# Substitutions in a nanobody modelled against shikimate dehydrogenase

The target, shikimate dehydrogenase from Enterobacteriaceae: MVSGFTQVVAVIGHPITQVKSPENFNRYFAGQGQDSVMIPVDIVPEAVADYLNALRGWQNMSGVLVTVPHKQRVASLVDELTPRARHLNAVNVVRKLPDGRLQGDMLDGVGFLLAAKMRGFQACGKKSAAVRLRRA

The starting nanobody: QVQLVETGGGLVQAGGSLRLSCAASGNSSGRVEDGWFRQAPGKQRELVAAISRSGSTHYADSVKGRFTISRDNTKGSVYLQMNSLKPEDTAVYYCAAITIDDLDNFYFYWGRGTQVTVSS

Computed backbone of the complex, before any changes:
Amino acid sequence: MVSGFTQVVAVIGHPITQVKSPENFNRYFAGQGQDSVMIPVDIVPEAVADYLNALRGWQNMSGVLVTVPHKQRVASLVDELTPRARHLNAVNVVRKLPDGRLQGDMLDGVGFLLAAKMRGFQACGKKSAAVRLRRA
Amino acid sequence: QVQLVETGGGLVQAGGSLRLSCAASGNSSGRVEDGWFRQAPGKQRELVAAISRSGSTHYADSVKGRFTISRDNTKGSVYLQMNSLKPEDTAVYYCAAITIDDLDNFYFYWGRGTQVTVSS
Repeated sequence: MVSGFTQVVAVIGHPITQVKSPENFNRYFAGQGQDSVMIPVDIVPEAVADYLNALRGWQNMSGVLVTVPHKQRVASLVDELTPRARHLNAVNVVRKLPDGRLQGDMLDGVGFLLAAKMRGFQACGKKSAAVRLRRA
Repeated sequence: QVQLVETGGGLVQAGGSLRLSCAASGNSSGRVEDGWFRQAPGKQRELVAAISRSGSTHYADSVKGRFTISRDNTKGSVYLQMNSLKPEDTAVYYCAAITIDDLDNFYFYWGRGTQVTVSS
């Protein structure tokens, strides 16, 4: 059941109706007992920059998957890229860093790790000052 | 269309070792991550270890330093070497895999699980 405690993940594309990640991730979240939901987001290319700006302040949205046709556009709009995403000039995931900045990546086998990091983002969002001691 | 079968579970004394194996069959095209999960009675299923197509690994804090995930890229088999086993490692262990298609959809596949029991 979705509530105000639920963490939200989006998959953005245009069109979005053929995308199956929401069903697959939501089944995964349920199997883990994880209070998260993935929603499909059909967003036109012209609105992607505005969406990413809103994402920087979006407290209960910890990550976004990116599909056709936004992968290159998102890579040019995030605040930093991992080496793989920079090399490919494309992203299929955006992570929100503790300070609200966006990191783009081209995931190559970190779906299980993405779920674990979403739990970490949730903890950071609730304890942002304490968690930033991370070197902690 | 990936099918996963775990082997290597069983009963072992505390401090002992086991090696779990996961055989994959079917179309492995687009397979980008493999992992091991475990579920103890009355607990939620938890990620134990994961390995990406490029070889990057991740471990749960509770097993770091004791467990090692590896993959035979030729066979597509995934292994979990479990050393210094403790009674709290007792669980059903599941192999899991992720594929990604041409539309960037992620698909999750699960084995049926193998029981690991660590006696004190």

Numbering is sequential along each chain, without an antibody scheme. Every structure, and every gain, loss or tie, was computed rather than measured.

The site combined a hydrophobic patch (target F25, Y28, F112), a polar edge (target Q18–S21, T67, K71) and the target's D108–G111 loop. The binder's CDR3 spanned the edge and patch, its framework touched the patch, and its E33 hydrogen-bonded to backbone around the loop. Each round modified the template, the best design so far, which changed only where stated.

## Round 1

L103V and N105D, both in CDR3, greatly worsened predicted binding. V103 lost the backbone hydrogen bond to target T67. D105 added a hydrogen bond to target S21 but stopped packing against target K20, and the pose shifted.

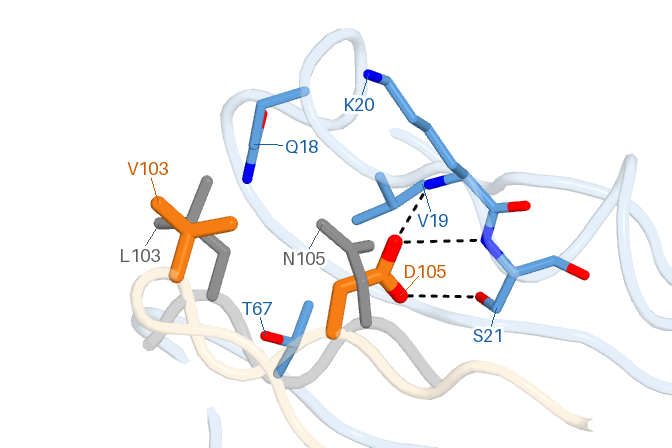
L103V and N105D near target K20, S21 and T67, with old side chains gray, new ones orange and target residues blue. Each close-up shows one of several predicted models, with close polar atoms joined by dashes; the description keeps to bonds found in a majority of the models.

## Round 2

E33D, N105S and F108Y rendered the binder far weaker in the prediction. No reliable pose emerged. In the template, E33 of CDR1 had hydrogen-bonded to the backbone of target V110–F112, which a shorter aspartate might not reach. Alternatively, the hydroxyl of Y108 may have suited the hydrophobic patch poorly.

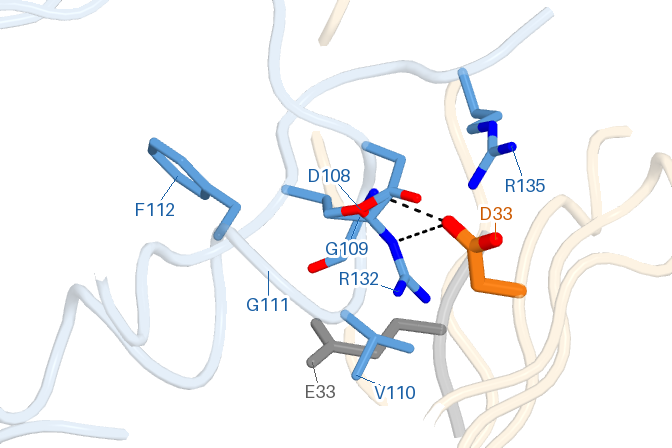
E33D beside target D108–F112.

## Round 3

For G35I in CDR1 and S52P in CDR2, the affinity estimate stayed about level. The pose shifted: I35 grazed target L114, and position 52 moved from target G109 to D108. New contacts may have offset those lost by binder E33.

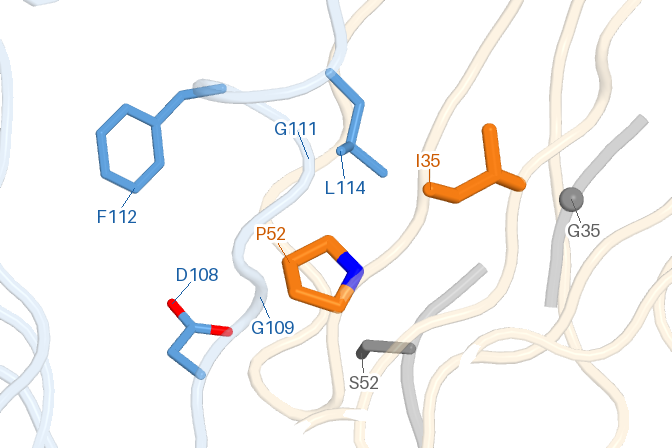
G35I and S52P near target D108, G109 and L114.

## Round 4

Consider H58F, I98V and F106Y: together they helped predicted binding and became the template. F58 in CDR2 still touched target L113, while the smaller V98 in CDR3 kept target F112 but released G111. Y106 preserved backbone hydrogen bonds to target S21 and N24 and packing against F25 and L65. These similar contacts did not explain the gain.

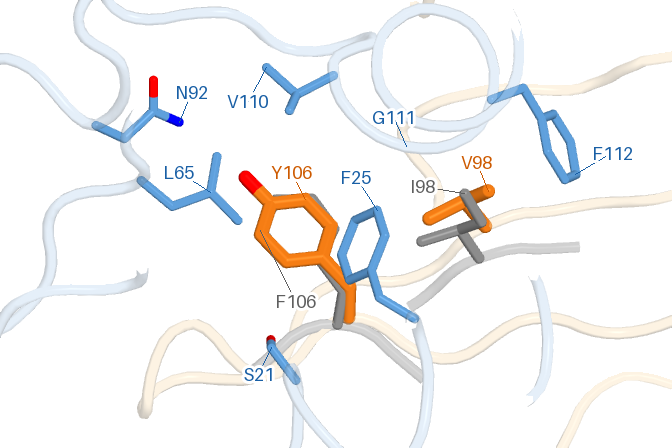
F106Y and I98V near target F25, L65 and F112.

## Round 5

Relative to the template, L103R and N105S strengthened the modelled interaction, and both were carried forward. R103 packed against target Q18, which leucine had only brushed; a long polar side chain plausibly suited this edge. The smaller S105 released target V19 but retained its hydrogen bond to the target's K20 backbone.

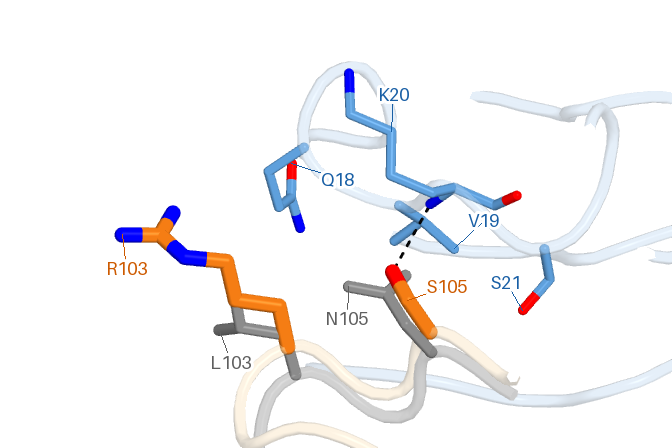
L103R and N105S beside target Q18–S21.

## Round 6

The S56R, R103A, Y107H variant was predicted to bind less tightly. A103 gave up packing against target Q18, and R56 in CDR2 barely reached target L113. H107 gained a hydrogen bond to target N24, but the pose shifted and binder R53 lost its salt bridge to target D108.

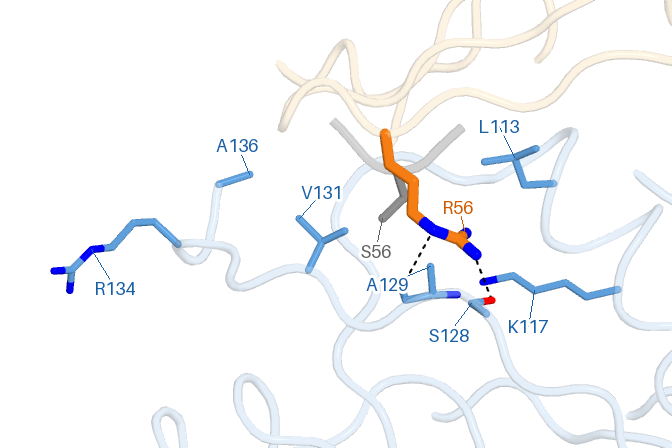
S56R near target L113 and K117.

## Round 7

With G35W and S56L, computed binding worsened. Tryptophan reached target Y28 and G111 where glycine had only skimmed F112, while L56 found no stable partner. The added bulk may have caused the accompanying pose shift, which separated binder E33 from target L113 and binder F37 from target F112.

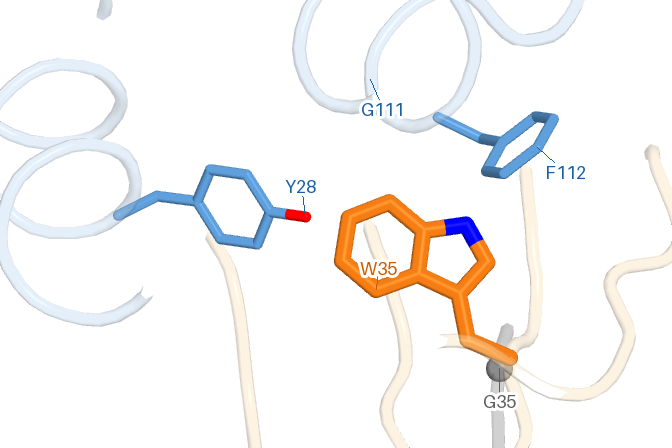
G35W among target Y28, G111 and F112.

## Round 8

R53K and S105D made the binder much less potent at binding in the model. K53 in CDR2 lost arginine's salt bridge and packing with target D108. D105 added hydrogen bonds to target S21, but binder Y106 left target L65. As in round 1, extra bonding by aspartate did not rescue the variant.

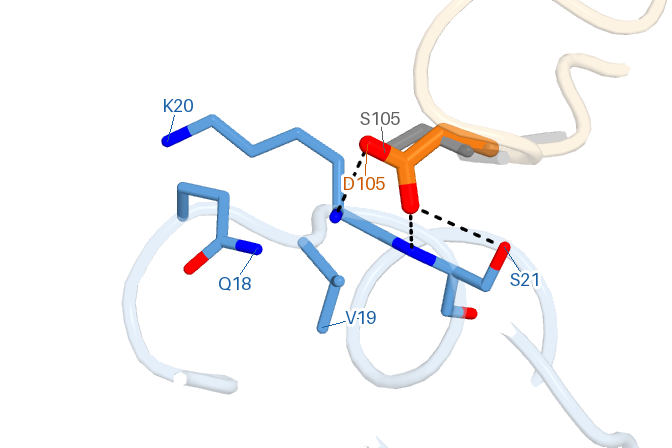
S105D beside target Q18–S21.

## Round 9

Estimated affinity for R103L with Y106M showed a steep decline. L103 still touched target Q18. M106 kept its backbone hydrogen bonds and packing against target F25, but lost target L65 and V110, perhaps because flexible methionine filled the space less well.

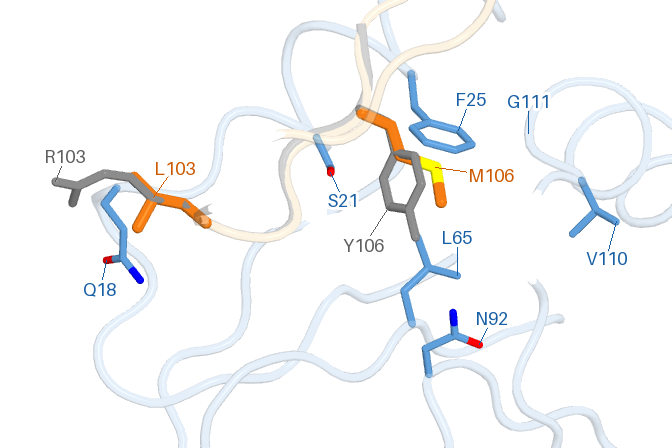
R103L and Y106M near target Q18, F25, L65 and V110.

## Round 10

Now take S56E alone: it improved predicted binding and joined the template. Serine had hardly touched target L113; glutamate packed against it and formed a salt bridge with target K117. Charge complementarity probably mattered, since neither arginine nor leucine had made that bridge. Elsewhere, binder R53 lost its bridge to target D108, while binder Y106 gained a hydrogen bond to the target's V110 backbone.

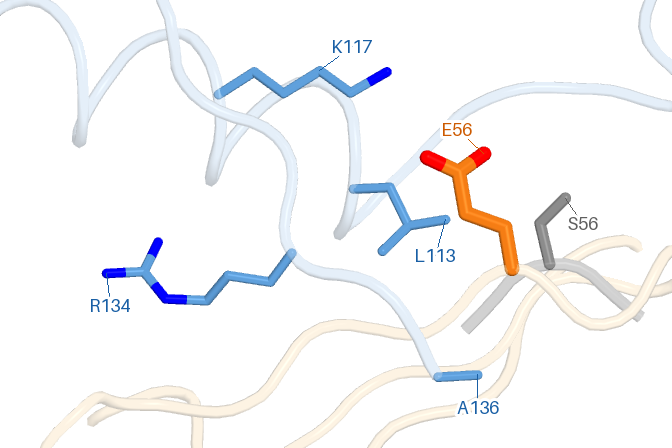
S56E beside target L113 and K117.

## Round 11

Against the template, E33V, R53H and S105K made the predicted interaction far weaker. No dependable pose was found. Valine could not reproduce E33's side-chain hydrogen bonds to the backbone of target F112 and L113, and K105 might have been repelled by target K20. R53 had packed against target D108, so its replacement was also suspect.

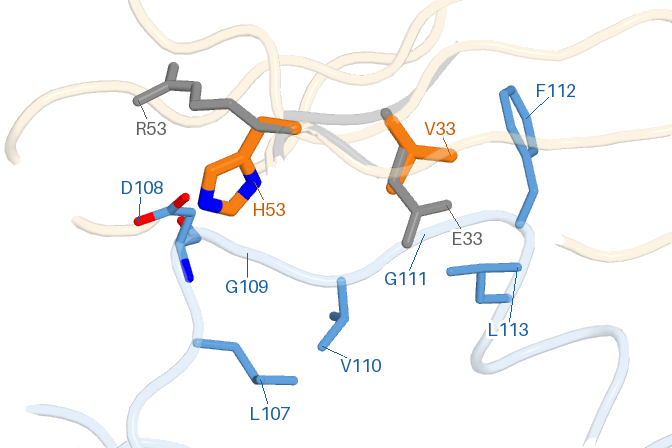
E33V and R53H near target D108–L113, laid onto the template's pose.

## Round 12

The Y106I variant was expected to bind about as tightly as the template, and was not kept. Isoleucine lost the hydrogen bond to target V110 but still packed against it and target F25, with backbone bonds to target S21 and N24 intact. An aromatic ring therefore seemed dispensable here.

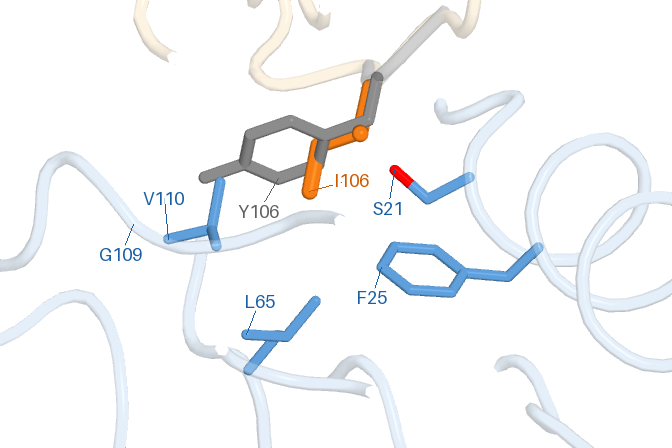
Y106I near target S21, F25 and V110.

## Round 13

Under A96I, D104N and S105D, all in CDR3, modelled binding worsened sharply. Neutral N104 traded the salt bridge with target K71 for a hydrogen bond and lost target T67. The bulkier I96 left target F112 for Y28 and L114 as the pose shifted. D105 again added bonds to target S21.

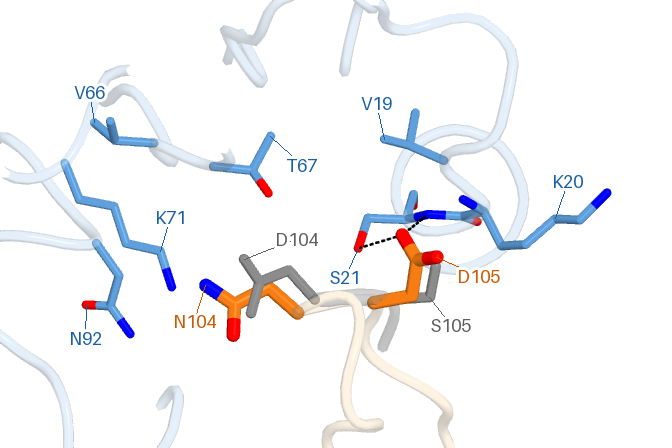
D104N and S105D near target S21, T67 and K71.

## Round 14

F58M, V98P and Y106R left the binder far weaker by prediction. The placement was too uncertain to read contacts. Their predecessors had packed against target A116, F112 and F25, respectively. Proline may have distorted CDR3, or arginine may have brought charge into a hydrophobic space.

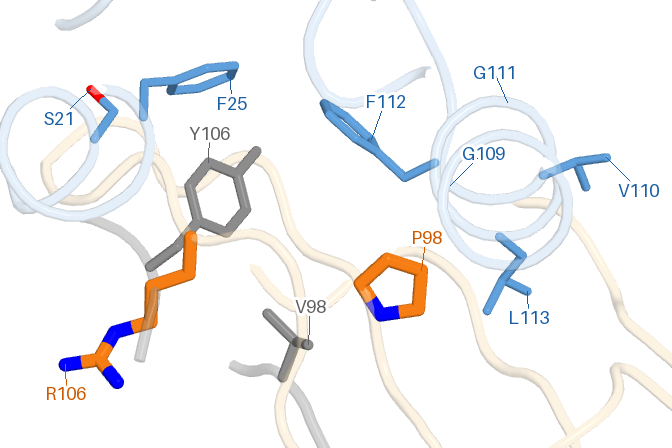
V98P and Y106R near target F25 and F112.

## Round 15

The affinity prediction for R103F marked a decline. Phenylalanine still packed against target Q18, suggesting that arginine's polarity or flexibility mattered beyond simple contact. Binder Y106 also lost its packing against target G109.

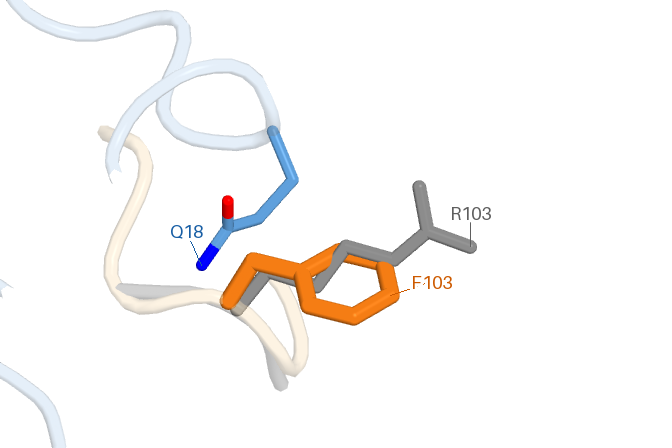
R103F beside target Q18.

## The resulting design

The best design came from round 10 and carried S56E, H58F, I98V, L103R, N105S and F106Y. Its predicted binding far exceeded the starting nanobody's, with a confidently modelled interface.

Its sequence: QVQLVETGGGLVQAGGSLRLSCAASGNSSGRVEDGWFRQAPGKQRELVAAISRSGETFYADSVKGRFTISRDNTKGSVYLQMNSLKPEDTAVYYCAAVTIDDRDSYYFYWGRGTQVTVSS

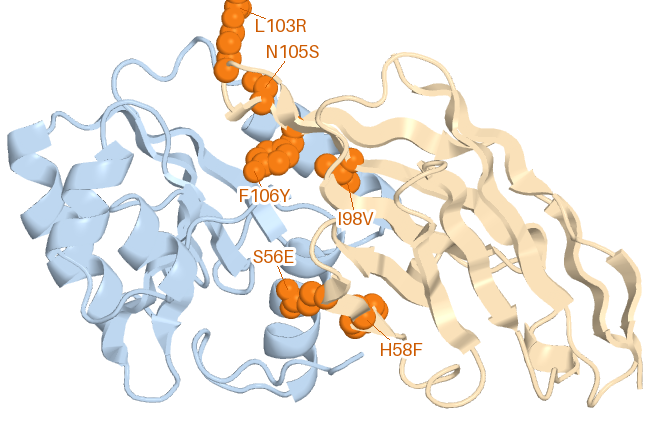
The final complex, with the target pale blue, the binder pale orange and changed side chains as orange spheres.

## What the target wants

The predictions favored hydrophobic cover for target F25, Y28 and F112, supplied by binder F37, L47, A96, V98, F108 and W110, with tyrosine or isoleucine at 106. Around this core, they favored binder E56 opposite target K117 and arginine over phenylalanine at 103, beside target Q18.

Evidence from combined substitutions was less direct. It supported keeping binder E33 against the target backbone, R53 beside target D108, D104 opposite target K71, and a small, neutral side chain at 105. The predictions argued for avoiding charge at binder position 105, arginine at 106, tryptophan at 35 and shorter replacements for E33.